Side-chain substitutions in a nanobody modelled against Legionella YbgC

The starting design is a 122-residue nanobody that sits against the β-strands and neighbouring loops of its target, the acyl-CoA thioester hydrolase YbgC from Legionella. All structures and binding effects described here are computed, and none is measured.

Target sequence: MTNLHHFNLRVYTEDTDMMGIVYHANYLHFFERARTEMIRASGLSLSKLATYDCHFAIHNVKLRYLAPARLDDLLTVVSKITEQTSCSFTFEQILYNQDSKQLCHGLIQVVTIDGRMKPKRIPKNLFEVEV

Starting design: QVQLQESGGGLVQPGGSLRLSCAASGFDIRKHFMSWVRQAPGEGREWVSSISGIGDIIYYADSVKGRFTIARDNVKNTLYLLMDSLKSDDTAVYYCAKWDPTVDDSGQYKYWGQGTQVTVSS

A model of the two together, with the target as the first chain:
């Protein structure tokens, strides 16, 4: 169940301020893309889950900013589920640059809900990722 | 040329211990995310443990947490897996793997060793 997932991305000008530094809020976008690809690696997708009336909502976010990401950096998000209930996941997501320096540490709690915003049981085996 | 060579596997009794080694060449293990992955007969590959390039972050699968320890020797450019309290479910071929973010295959490792067999039986 608890696999480690890697997601790669390049920092573009759209991600940065005038000094070429990634805006603090954009780290959440990097982490969200990583979680989306983790779902895809399990054989599903957010759009497919929506056809089962299964949606994710963010319940809690804790970020620690350790060092800046910069324009043209090649980043890796390493993701692991550290806690799971019948209707929630807690993700630990860490962002590294090309020199393996840790840039940002995130703890993100996601709940699964239906279209009426009520808790929904998640499919067994979601986030079972092959290495 | 990236090369990884595992060793140290063998036959042990339940409750026993082994130390696996992965000698790396062609790159500096201090600069790359390194992992141990295992494959039992008839099973898919199962991630076991990882260490960040700087070495400040270490990850374990729930199935091995508290029993296995990942470590490395930067002088010998060698990754280790110290396995304690071995169980029959730990029987597998153990592979060392290197993550390369320049390879377009997110979620999968590109560089693997040949593996070393660990067998836990009474």

Numbering is sequential along each chain and follows no antibody scheme. The binder's CDR3 runs beside target His6 to Asn8, with its Trp99 lying on target His6, Asn8 and Thr76. Phe33 of CDR1 and Tyr59 of CDR2 both meet target Leu4 and Val78, while the framework touches both ends of the target chain.

For the first candidate, D56E+V103K, the predicted change in binding is a decrease. Binder Asp56 in CDR2 and Val103 in CDR3 only graze target Gln102 and Asn8, respectively, yet the variant cannot be placed reliably. Such light contacts do not explain the loss, and the starting design stays.

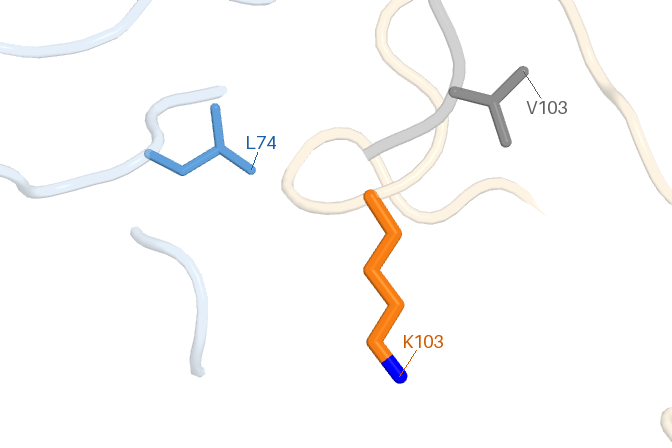
V103K overlaid on the earlier pose near target Leu74, with the old side chain gray, the new one orange and the target blue. The close-ups each come from a single predicted structure, whose polar contacts are dashed; a bond that most other predictions lack is treated as absent in the text.

The predicted effect of D104Y+D105S on binding is favorable. Neither CDR3 aspartate holds a steady contact, whereas the new Tyr104 rests on target Phe7 and Asn8, and Ser105 forms a backbone-to-backbone hydrogen bond with that asparagine. Removing two negative charges may let the loop settle against the strand, although the individual contributions cannot be separated. Both substitutions are carried forward.

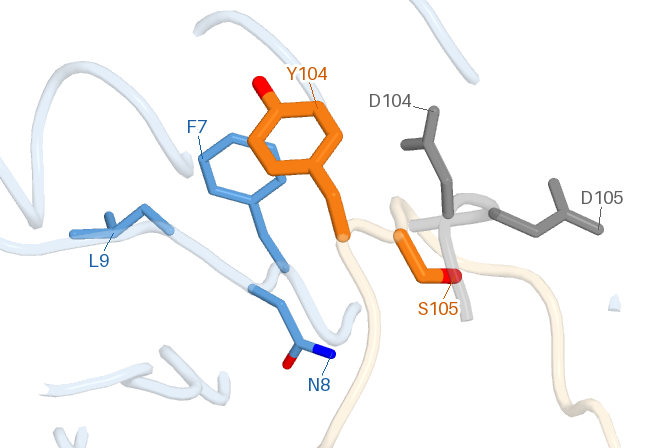
D104Y+D105S beside target Phe7, Asn8 and Leu9.

With Y59V, the modelled complex seems far more loosely bound. In the best design so far, binder Tyr59 lies against target Leu4, Lys80 and Glu92 and hydrogen-bonds to the glutamate. The valine variant has no dependable pose, plausibly because a short, branched side chain supplies neither the ring's surface nor its hydroxyl.

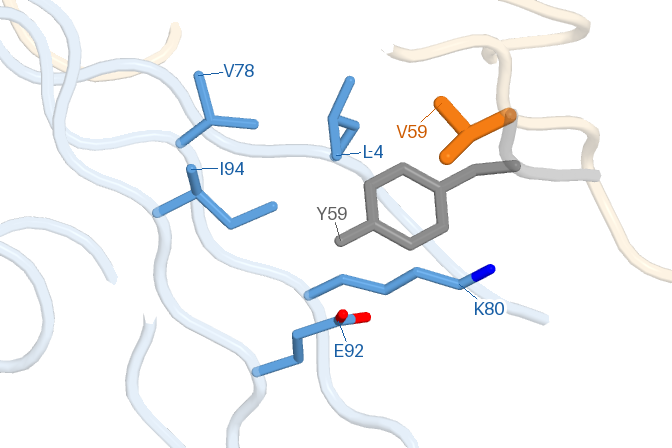
Y59V among target Leu4, Val78, Lys80, Glu92 and Ile94.

Between the best design so far and the K31S+Y59K variant, the better predicted binder is the former, by a wide margin. Lys31 in CDR1 bonds to target Ser100 through its backbone, which serine could also do. Suspicion therefore falls on binder Lys59, which replaces the ring with a positive charge near target Lys80, but the variant's placement is too uncertain to confirm this.

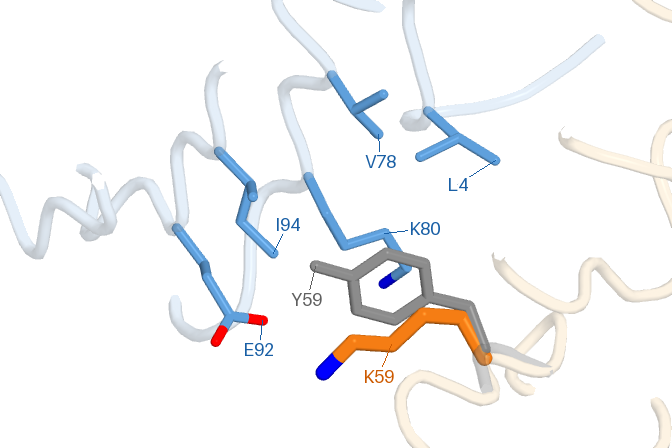
Y59K overlaid on the earlier pose near target Leu4, Lys80 and Glu92.

For F33M, the computed change in binding is a large decrease. Binder Phe33 sits against target His6 and Val78, and no convincing arrangement emerges with methionine. Both side chains are hydrophobic, so the site probably favors the flat, rigid shape of the ring.

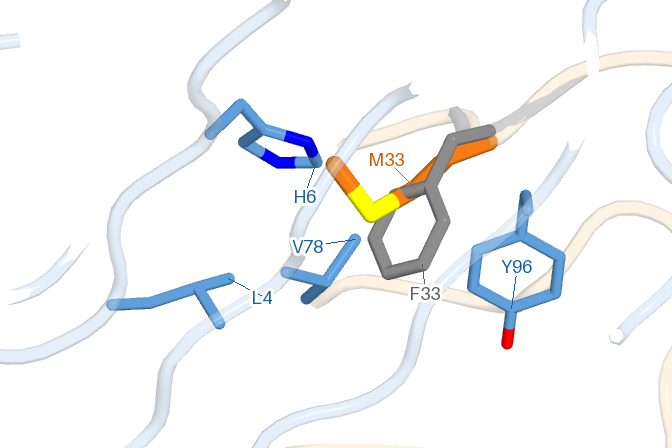
F33M overlaid on the earlier pose among target Leu4, His6, Val78 and Tyr96.

The effect of H32N+W99H on predicted binding is detrimental. Binder His99 keeps tryptophan's contact with target His6 and its hydrogen bond to Asn8, but no longer packs against Asn8 or Thr76. In CDR1, Asn32 loses histidine's faint contact with target Ser100. The smaller ring at position 99 is a likely cause, though it is not tested alone.

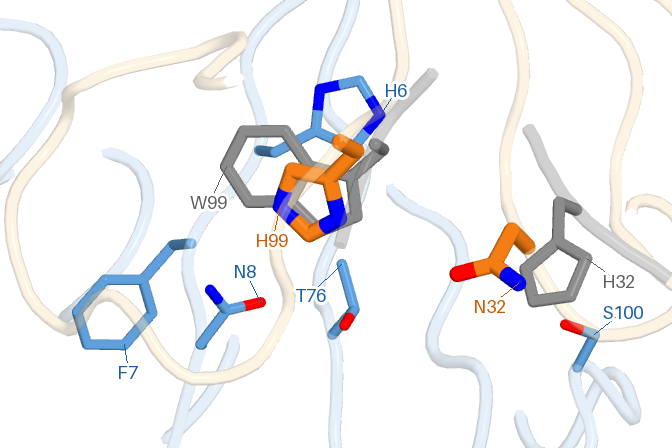
H32N+W99H with target His6, Asn8, Thr76 and Ser100.

With T102K, the modelled complex seems less tightly bound. Thr102 in CDR3 brushes target Asn8 and Leu74, while lysine brushes only the leucine. The backbone hydrogen bond from nearby binder Asp100 to target Asn8 also disappears, suggesting that the long, charged side chain unsettles the loop.

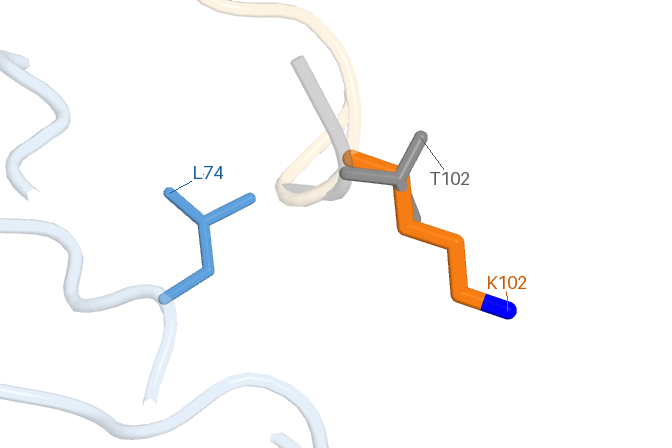
T102K beside target Leu74.

Of the best design so far and the T102Y variant, the former is expected to bind better. Tyrosine gains a hydrogen bond to the backbone of target Gln98, but binder Ser106 leaves target Phe7, and framework Arg45 and Trp47 lose their backbone bonds to target Met1. The new bond apparently does not repay these losses.

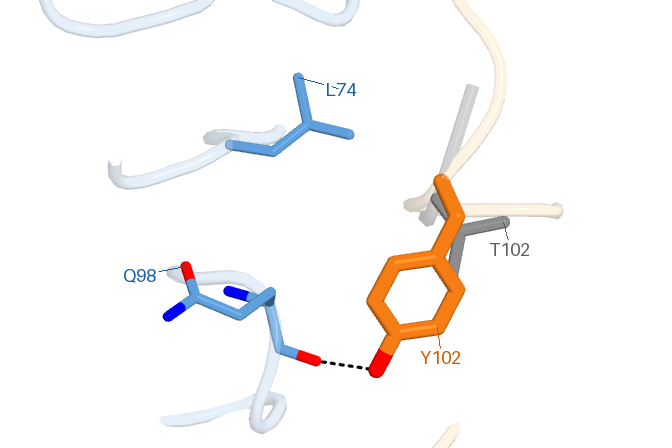
T102Y with target Leu74 and Gln98.

For Y59K+Y104W, the predicted change in binding is a steep decrease, and the variant has no trustworthy pose. Tryptophan might fit target Phe7 and Asn8 less well than binder Tyr104 does. However, every candidate that removes binder Tyr59 fares far worse, which points to its lost contacts with target Leu4, Lys80 and Glu92.

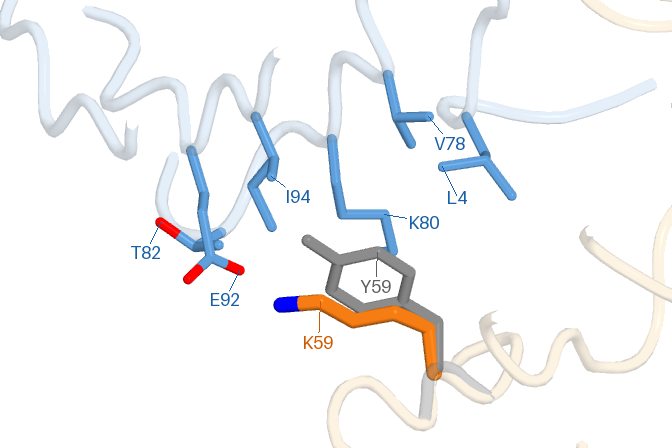
Y59K overlaid on the earlier pose among target Leu4, Lys80, Thr82 and Glu92.

The computed effect of D56R+T102L on binding is unfavorable. Binder Leu102 gains a hydrophobic contact with target Leu74, but Arg56 finds no steady partner, whereas Asp56 hydrogen-bonds to target Gln102 in the best design so far. Either substitution could be responsible, since both positions also change in other poorer candidates.

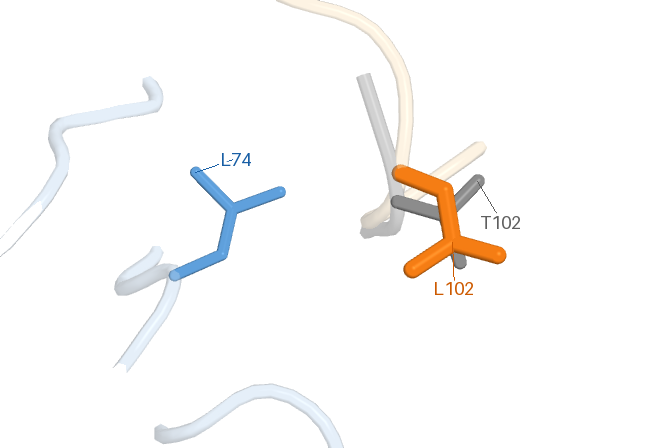
T102L beside target Leu74.

With P101Q+Y104V, the modelled complex seems about as tightly bound as before. In CDR3, Gln101 replaces proline's glancing contacts with a hydrogen bond to the backbone of target Gln98. Binder Val104 gives up tyrosine's packing and only skims target Asn8, Arg10 and Leu74. Gain and loss may cancel, and neither substitution is kept.

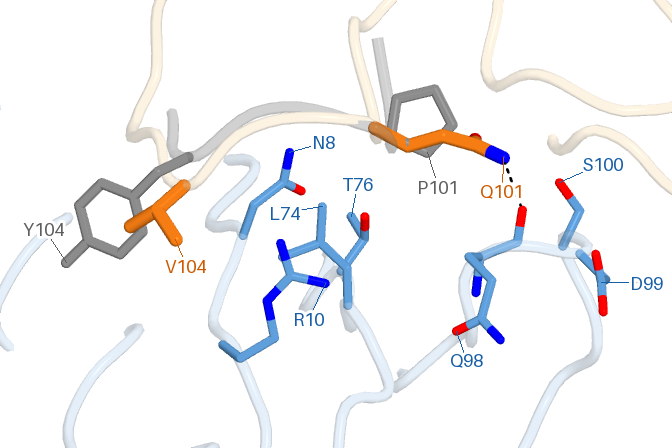
P101Q+Y104V with target Asn8, Arg10, Leu74 and Gln98.

Between the best design so far and the W99K variant, the former is by far the better predicted binder. Binder Trp99 covers target His6, Asn8 and Thr76 and hydrogen-bonds to the asparagine, while the lysine variant cannot be positioned with confidence. A flexible, charged chain is presumably a poor replacement for the broad indole ring.

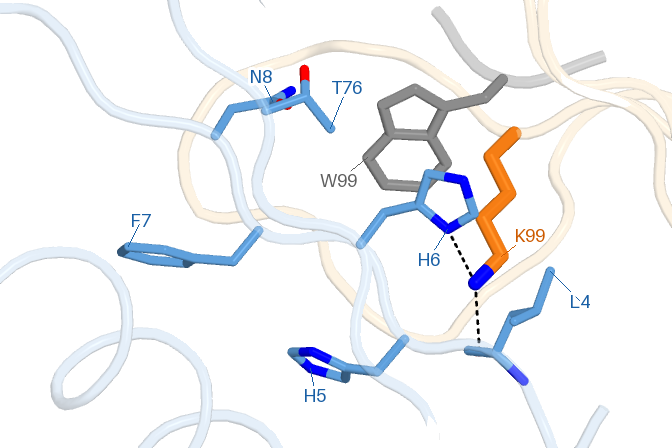
W99K with target His6, Phe7, Asn8 and Thr76.

For G55D+P101V, the predicted change in binding is an increase. Gly55 in CDR2 has no steady contact, whereas aspartate hydrogen-bonds to the backbone of target Gln102. Binder Val101 rests against target Gln98, which proline only grazes, and binder Phe33 and Ser52 gain contact with target Tyr96. Either substitution may contribute, and both are carried forward.

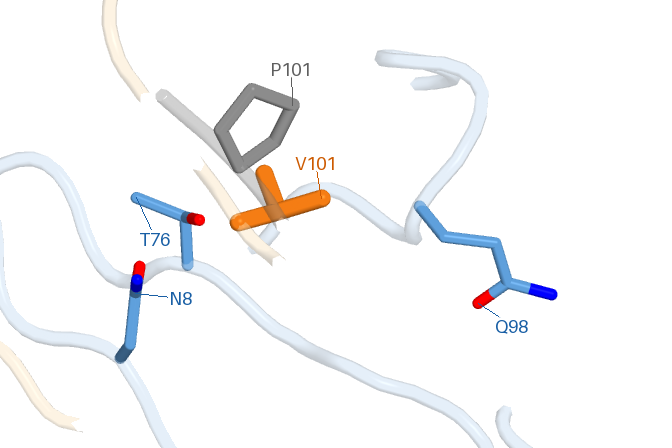
P101V with target Asn8, Thr76 and Gln98.

The effect of W99M on modelled binding is strongly detrimental. Methionine still touches target His6, but loses the packing and hydrogen bonds that tryptophan now makes with both target Asn8 and Thr76. Together with the histidine and lysine variants, this suggests a need for a large ring that can also donate a hydrogen bond.

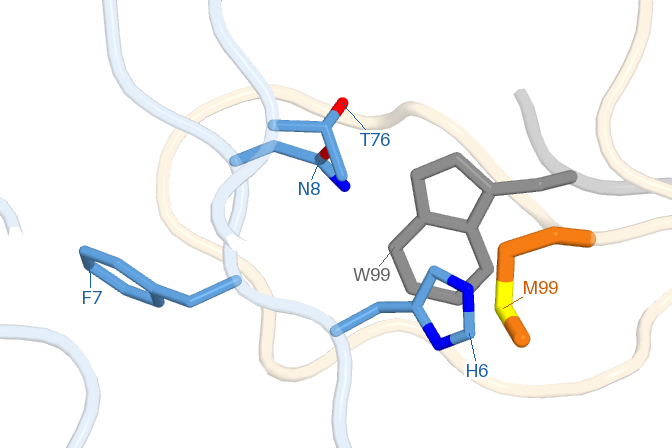
W99M with target His6, Phe7, Asn8 and Thr76.

With H32S, the modelled complex seems more tightly bound. Binder Ser32 only brushes target Asp99 and Ser100, much as histidine brushes the latter, so the benefit is probably indirect. Binder Lys31 trades its backbone bond to target Ser100 for contact with target Asp99, binder Gly53 now bonds to that serine, and binder Ile54 meets target Lys101. The small side chain may let CDR1 and CDR2 settle against this loop, and it is kept.

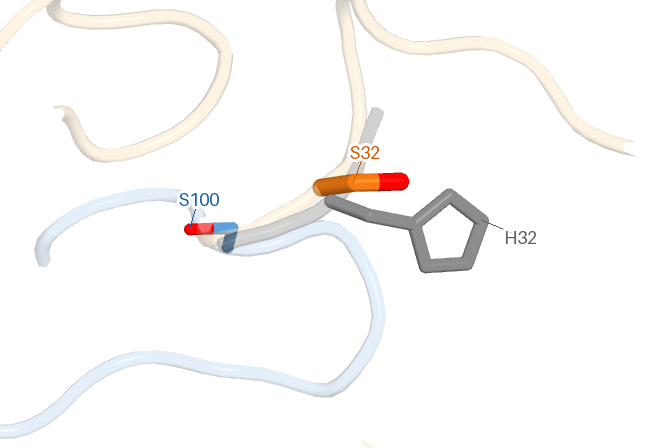
H32S beside target Ser100.

The best design overall carries H32S+G55D+P101V+D104Y+D105S. It is predicted to bind far better than the starting design, and its interface is modelled with confidence.

Final design: QVQLQESGGGLVQPGGSLRLSCAASGFDIRKSFMSWVRQAPGEGREWVSSISGIDDIIYYADSVKGRFTIARDNVKNTLYLLMDSLKSDDTAVYYCAKWDVTVYSSGQYKYWGQGTQVTVSS

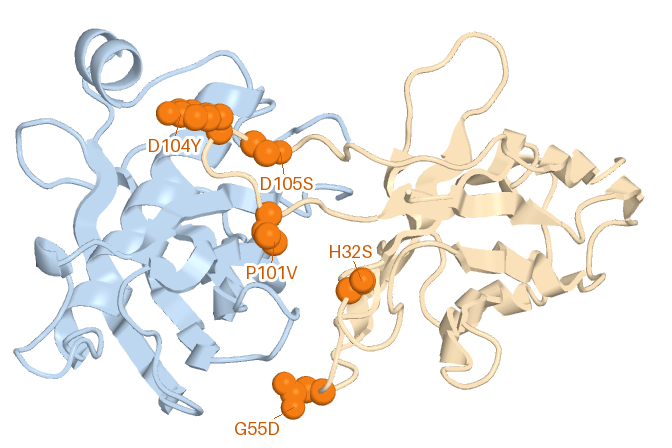
The whole final complex, with the target pale blue, the binder pale orange and the side chains that differ from the start as orange spheres.

Against this face of YbgC, the predictions favor three aromatic binder residues: Trp99 over target His6, Asn8 and Thr76; Phe33 on target His6, Val78 and Tyr96; and Tyr59 on target Leu4 and Val78, with a hydrogen bond to target Tyr96. They also favor a CDR3 whose backbone pairs with target His6 and Asn8, with uncharged Tyr104 and Ser105 in place of two aspartates. Around this core, the binder fares better with a small serine at position 32 and with hydrogen-bonding Asp55 and compact, hydrophobic Val101, which are tested only together. The predictions argue against replacing the three rings with smaller, flexible or charged side chains, against enlarging binder Thr102 and, less certainly, against changing binder Asp56.